# Designing a minibinder for a bacterial ACT domain-containing protein

Target sequence: MKQWFALSAIGADRPGIVADLATLIYECDCNLEDSSMTLLGSEFAVLLLLTGEGEGVEQRLSAACKRLEWEKRLTVFFRPLAGAPVPFGARHHASGYELQAVGVDKAGIVAKVARCLAERQININEMRTQSRPEPGSGTPIYTMQISMDVPAGTDVAGLRRELESIAAALRIEITLQPEREP

Starting binder sequence: QSSYERQIERFLRMLFQFIQILLQNGVDKEEVKEFIDRVFDRLENVLGRDEADEFREEFLRRFGLN

The predicted pose of the binder on its target:
Amino acid sequence: MKQWFALSAIGADRPGIVADLATLIYECDCNLEDSSMTLLGSEFAVLLLLTGEGEGVEQRLSAACKRLEWEKRLTVFFRPLAGAPVPFGARHHASGYELQAVGVDKAGIVAKVARCLAERQININEMRTQSRPEPGSGTPIYTMQISMDVPAGTDVAGLRRELESIAAALRIEITLQPEREP
Amino acid sequence: QSSYERQIERFLRMLFQFIQILLQNGVDKEEVKEFIDRVFDRLENVLGRDEADEFREEFLRRFGLN
């Protein structure tokens, strides 16, 4: 039986924070259904909607959130939801590069991409994820959009190659584009 | 309008929607009030005390938690 959860995290901005959250979700056998992240000066804030199935998933998530709070000095809020929430309506806004990932993969897609970025010291400015059923089949299609500031001197071609390798391994589509100015 | 101001506006809009989701899906009002308090306590370092207090009170008022 699918159960819905809300999770919020606030903490000091640093590389790897999104990967830490995605790892928590993946290790608890949960799916990230919707998310929004924004940087606020030296802090980041993320708001997540999750699903999980099976006995004990709430307890495992709660324990993982407490560990994350202690180990990474985040302010974490976690609660089960009575039903399926509506998705966030906000659109991302950022400068630098934009990454989009689209596929049928459930767990792990966000974690692998976020880890890839963190290994290159790339901060994520904004991340949005959504899950939509495919017309006809009903298979969930996950879309992830990340806006980021890529440091000068970063090997962007190497980043593209690793993202292409991740896309092939997970059988998903990943694009990386410079963001256009308004 | 600065990039910082756009980040704040985006966060507040997202926070508003998140709180609506919590209240519409069974999270009780006292827990939501505590969440709002923790959020703006944490963000005082970014926003400054006066601005964080203003946003906190606005959220409490908009959701009937004051």
């Amino acid at each position: 039986m699918k159960q819905w959860f809300a999770l919020s995290a606030i903490g000091a901005d640093r590389p790897g924070i999104v990967a830490d959250l995605a790892t928590l979700i993946y290790e608890c056998d949960c799916n990230l259904e919707d998310s929004s992240m924004t940087l606020l000066g030296s802090e980041f804030a993320v708001l997540l909607l999750l699903t999980g199935e099976g006995e004990g998933v709430e307890q495992r998530l709660s324990a993982a959130c407490k560990r994350l709070e202690w180990e990474k000095r985040l302010t974490v809020f976690f609660r089960p939801l009575a039903g399926a929430p509506v998705p966030f309506g906000a659109r991302h806004h950022a400068s630098g590069y934009e990454l989009q990932a689209v596929g049928v993969d459930k767990a792990g897609i966000v974690a692998k991409v976020a880890r890839c970025l963190a290994e290159r010291q790339i901060n994520i400015n904004e991340m949005r994820t959504q899950s939509r059923p495919e017309p006809g089949s009903g298979t969930p299609i996950y879309t992830m959009q990340i806006s980021m500031d890529v440091p000068a001197g970063t090997d962007v071609a190497g980043l593209r190659r690793e993202l292409e390798s991740i896309a092939a391994a997970l059988r998903i589509e990943i694009t990386l584009q410079p963001e256009r100015e308004p | 309008q600065s990039s910082y101001e756009r980040q704040i506006e985006r966060f507040l809009r997202m926070l508003f929607q998140f709180i609506q989701i919590l209240l519409q899906n069974g999270v009780d009002k006292e827990e939501v009030k505590e969440f709002i308090d923790r959020v703006f306590d944490r963000l005082e370092n970014v926003l400054g005390r006066d601005e964080a207090d203003e946003f906190r009170e606005e959220f409490l008022r908009r959701f009937g938690l004051n």

All structures and binding effects here are computed predictions, and none is measured.

## Trial 1

Q: Should I prioritize F18M with L22Y when choosing which binders to make?

A: There is no particular reason to; predicted binding is about unchanged. Both sit in the binder's first helix. F18 lies against target A6, L7, S8, L47 and F88, while methionine reaches only S8, V46 and L47. L22 touches target F77, and tyrosine extends to R79 and adds hydrogen bonds with A6, S8 and F77. That gain may offset the lost ring. The starting binder remains the best design so far.

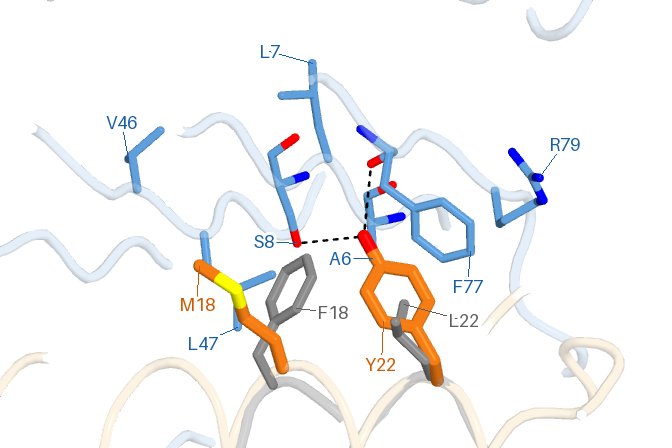
F18M and L22Y near target A6, S8, L47 and F77, with old side chains gray, new ones orange and target residues blue. Only one of the repeated predictions is pictured each time, with dashes for its possible hydrogen bonds; the text follows the consensus of the predictions, so the two can differ.

## Trial 2

Q: Is the F18L, R38K variant better, worse or the same compared with the best design so far?

A: Far worse, by prediction. Of the ring's target partners, leucine keeps only L47. In the binder's second helix, lysine gives up R38's salt bridge to target E69 and hydrogen bond to the V76 backbone, and just grazes T75. Either loss could be responsible, and both changes are dropped.

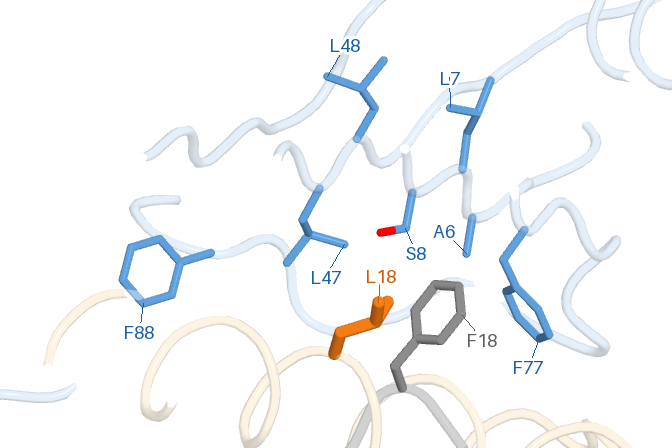
F18L near target A6, L7, S8, L47 and F88.

## Trial 3

Q: Could L22F with L43F boost affinity for the target?

A: No, predicted binding falls. F22 adds target A6 and R79 to its F77 contact, without tyrosine's hydrogen bonds. At 43, in the second helix, the ring adds target I10 and E43 to L40. However, the binder shifts, and its R42 loses a hydrogen bond to the target R73 backbone. The added bulk may disturb the fit, and neither change is kept.

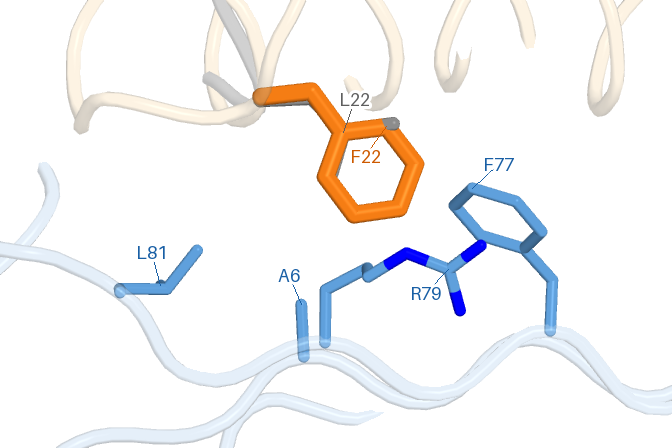
L22F near target A6, F77 and R79.

## Trial 4

Q: Do R6A and F18V make this a better binder?

A: No, a far worse one in the prediction, which finds no reliable bound arrangement. Binder R6, in the first helix, has no lasting target contact to lose. Suspicion therefore falls on valine, probably too short to span the target strands that F18 covers. Both are discarded.

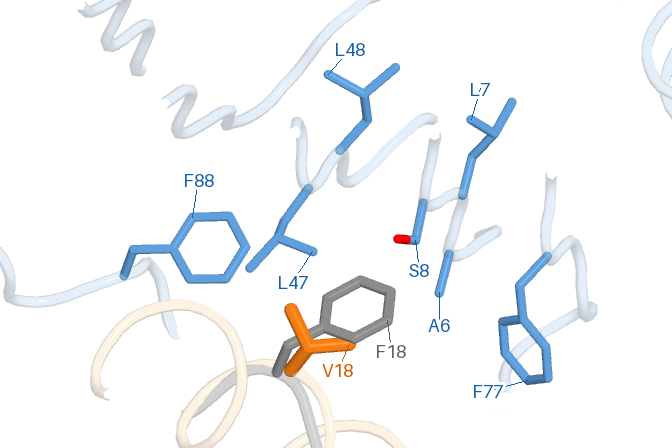
F18V near target A6, S8, L47 and F88.

## Trial 5

Q: Would Y4S with F18N compromise the binder's hold on the target?

A: Yes, severely, according to the model, which cannot place the binder with confidence. Y4, near the start of the first helix, only brushes target G41. The likelier cause is small, polar asparagine facing a largely nonpolar patch. Neither change carries forward.

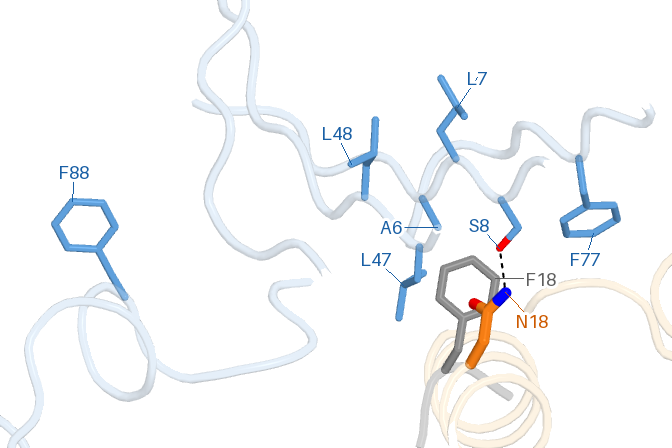
F18N near target A6, S8, L47 and F88.

## Trial 6

Q: Should the V27M, R42F variant bind worse than the best design so far?

A: Yes, it is predicted to be far worse, with no dependable placement. Binder V27, in the loop after the first helix, rests on target R79. R42, in the second helix, lies over target I10 and G11, forms a salt bridge with E43, and hydrogen bonds to R73 and T75. A rigid, nonpolar ring may suit this partly polar site poorly, though methionine could also contribute. Both are dropped.

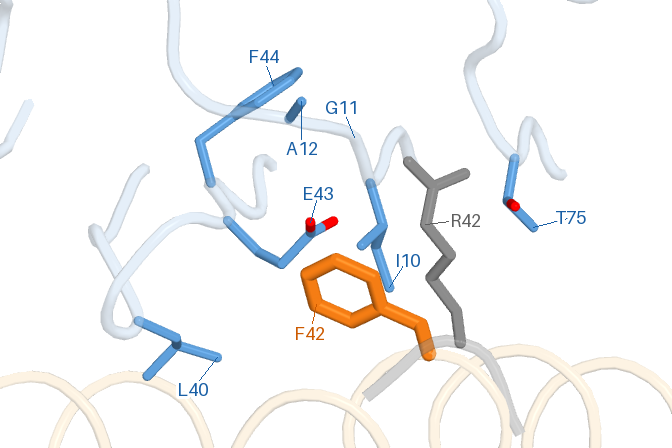
R42F near target I10, G11, E43 and T75.

## Trial 7

Q: Should I prioritize R13T with V27I?

A: Not especially; computed binding stays about level. Neither arginine nor threonine at first-helix position 13 holds a steady target contact here. Isoleucine in the loop keeps target R79 and adds L81, with no evident benefit. Neither is adopted.

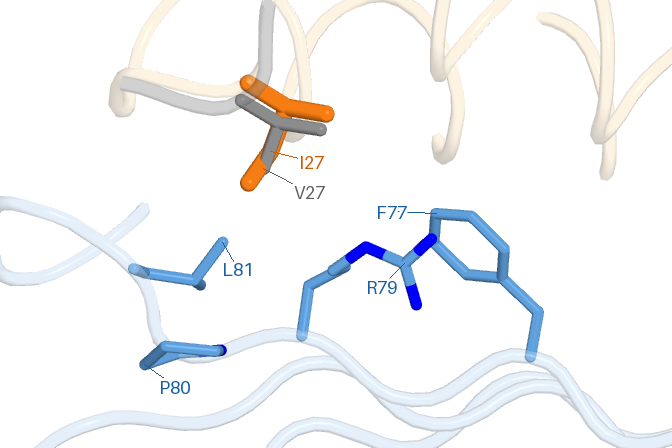
V27I near target R79 and L81.

## Trial 8

Q: Is R10I with E31Y better, worse or the same for binding?

A: About the same, by prediction. Isoleucine removes the first helix's salt bridge from R10 to target E126 and only skims Q121. In the second helix, tyrosine still leans on target R79 but loses E31's salt bridge to it. Neither charge pair seems essential, and the starting binder stays.

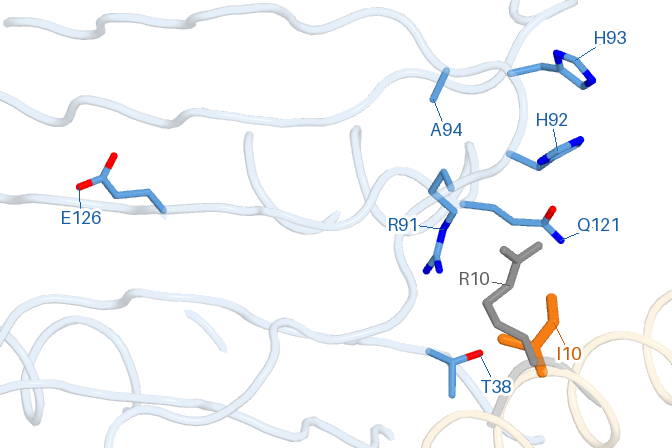
R10I near target T38, Q121 and E126.

## Trial 9

Q: Could M14K with L22R strengthen binding?

A: No, predicted binding drops sharply, and the binder's position becomes uncertain. In the first helix, M14 lies against target S36 and L22 against F77. Both changes put positive charge on the helix's nonpolar face, where shedding water is probably costly. Their effects cannot be separated, and both are discarded.

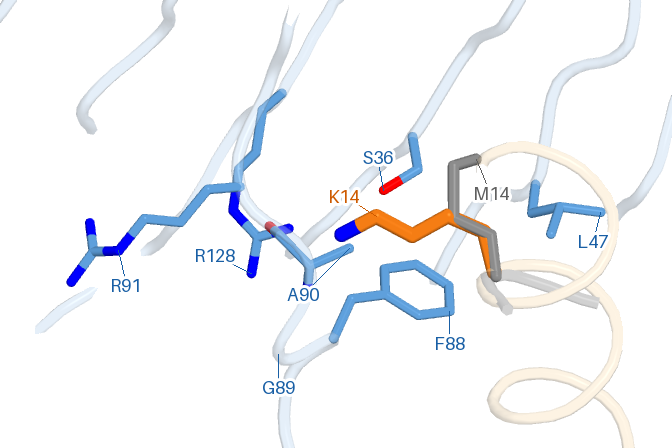
M14K near target S36, L47 and F88.

## Trial 10

Q: Do E31R and L43A make this a better binder?

A: No, it is predicted to be much the same. R31 still touches target R79, but like charges now replace the salt bridge. Alanine at 43 retains little of leucine's contact with target L40. The contacts do not clearly explain this tolerance, though both positions appear forgiving. Neither change is kept.

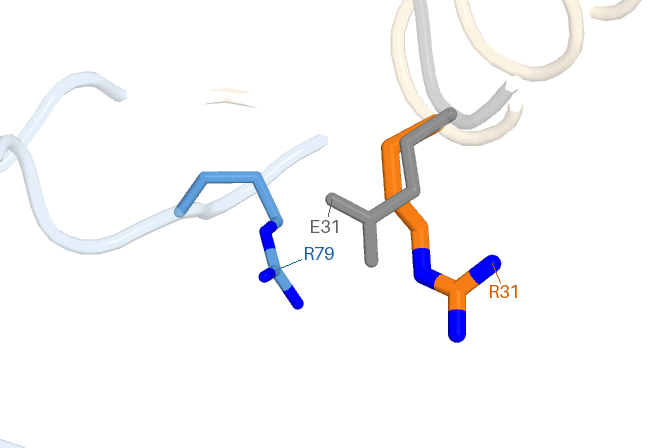
E31R beside target R79.

## Trial 11

Q: Would E31D with R62L loosen the binder's hold?

A: Unlikely; the modelled hold tightens. The shorter aspartate preserves the salt bridge to target R79. In the binder's third helix, R62 has no stable partner, whereas leucine settles against target A114 and M127. This added nonpolar contact is a plausible cause, although neither change is tested alone. Binder Q7 and I8 also gain contact with target L40, but they do so in unimproved variants too. Both changes carry forward in the new best design so far.

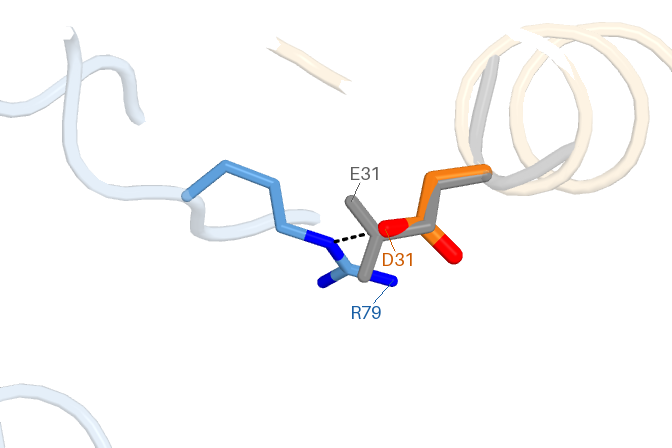
E31D beside target R79.

## Trial 12

Q: Should the F16W, Q20E variant bind worse than the best design so far?

A: No, it is expected to bind about equally. Both positions are in the first helix. Tryptophan meets target I124 and M127, just as phenylalanine does. Glutamate loses Q20's hydrogen bonds to the target I122 and I124 backbone, probably because it lacks the amide donor, yet little cost shows. Neither is adopted.

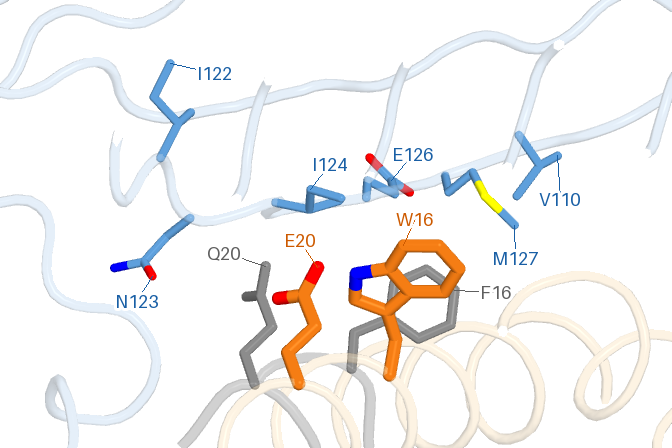
F16W and Q20E near target I122, I124 and M127.

## Trial 13

Q: Should I prioritize Q7F with L22F?

A: No, deprioritize it; predicted binding falls steeply. Q7, in the first helix, touches target L39 and L40 and hydrogen bonds to the G41 backbone, while phenylalanine merely grazes L40. F22 reaches target A6, L47 and F77, but binder F18 loses A6 and L7. The new ring may crowd F18, and the lost hydrogen bond may also matter. Both changes are dropped.

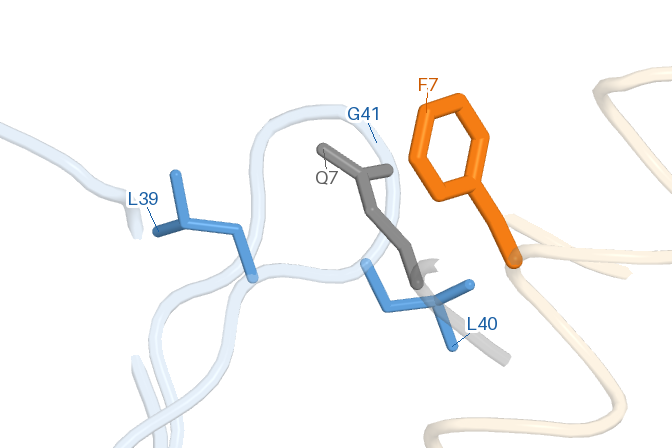
Q7F near target L39, L40 and G41.

## Trial 14

Q: Is F35Y with R42K better, worse or the same?

A: The same, roughly, in the prediction. At 35, in the second helix, tyrosine keeps the ring's contacts with target S8 and F77 and adds a hydrogen bond to S8. Lysine keeps only target I10, losing R42's salt bridge and hydrogen bonds. Either the effects cancel or those bonds matter little. Neither change carries forward.

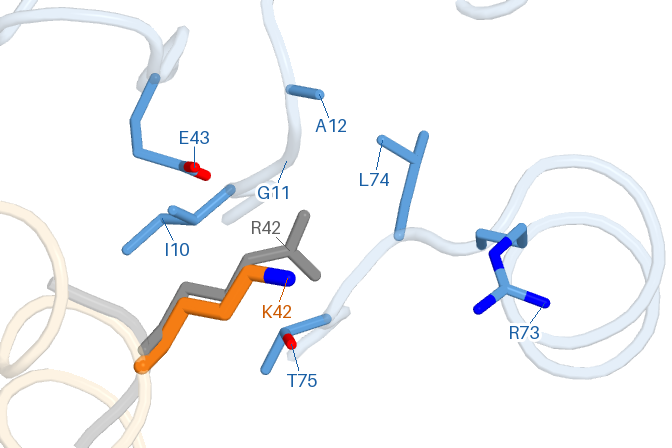
R42K near target I10, E43, R73 and T75.

## Trial 15

Q: Could R42Q with E58Y boost affinity?

A: No, computed binding stays about level. Glutamine touches target I10 and hydrogen bonds to E43 and T75, suggesting that position 42 can do without a charge. In the third helix, tyrosine gives up E58's hydrogen bond to target T129 and only brushes V110. Neither is kept.

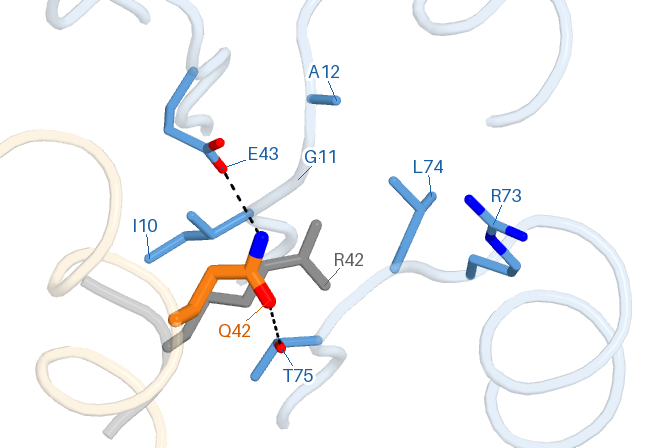
R42Q near target I10, E43 and T75.

## Trial 16

Q: Do R10K and V46L make this a better binder?

A: Yes, the prediction says they do. R10 by now rests on target T38, and lysine keeps that contact while adding a hydrogen bond to the M37 backbone. At binder position 46, in the second helix, valine touches target L40 and E43, while leucine meets only L40. Binder F11 also gains target I10, and Y4 settles on G41. The new bond or a snugger nonpolar fit could explain the gain. Both changes enter the best design so far.

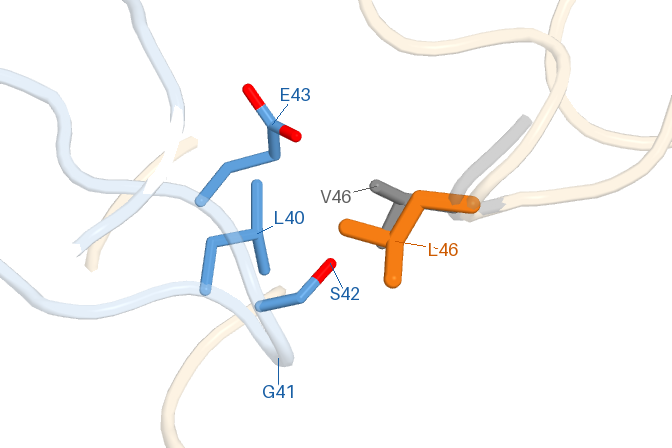
Binder V46L near target L40 and E43.

## Trial 17

Q: Would N25L with L46V compromise the hold?

A: Yes, the predicted hold weakens. At the end of the first helix, leucine keeps N25's contacts with target L81 and P85 and its backbone hydrogen bond to A82, and adds G83. Restoring valine at 46 regains target E43, but binder F11 loses target I10, and R42 loses some contact with I10 and T75. This hints that L46 helps seat the binder, though N25L may share the blame. Both changes are discarded.

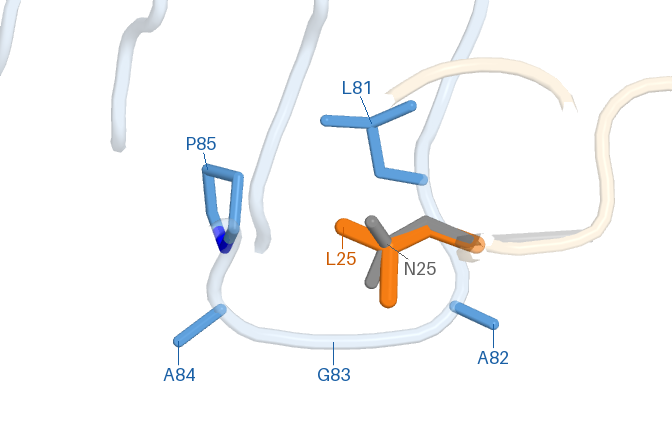
N25L near target L81, A82, G83 and P85.

## The final design

The best design overall comes from trial 16 and carries R10K, E31D, V46L and R62L. It is predicted to bind far better than the start, with a confidently modelled interface.

Final binder sequence: QSSYERQIEKFLRMLFQFIQILLQNGVDKEDVKEFIDRVFDRLENLLGRDEADEFREEFLRLFGLN

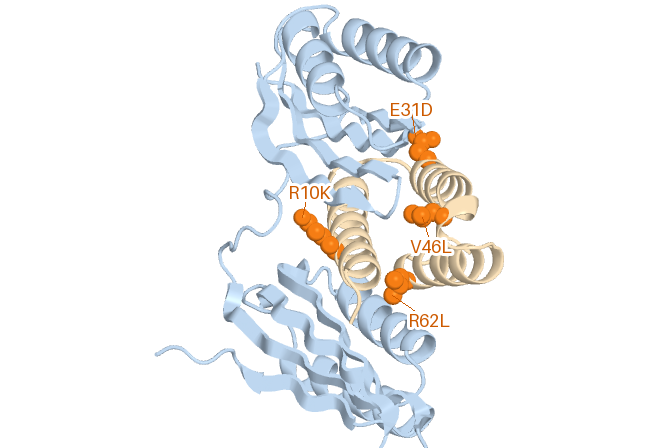
The final complex, with the target pale blue, the binder pale orange and side chains that differ from the start as orange spheres.

## What this target wants

The predictions favor a nonpolar core against the target's strands. Binder F18 covers target A6, L7, S8, L47, F77 and F88, supported by binder F11, M14, I21, L22 and F35. Keep phenylalanine at 18: leucine, valine and asparagine all appear in far worse designs, and methionine holds level only in its pairing with Y22.

Around that core, the predictions favor binder L46 against target L40 and binder L62 against target A114, along with K10 bonding to the target M37 backbone and D31 facing target R79. These arrive in pairs, so their individual contributions are uncertain.

Binder Q7 and R38 are worth preserving for their polar bonds to target G41 and E69. Position 42 appears to accept flexible polar side chains, namely arginine, lysine or glutamine, while position 31 tolerates varied chemistry.

The predictions argue against phenylalanine at binder positions 7, 22 or 42 and against positive charge at 14 and 22, although each is tested only alongside another change.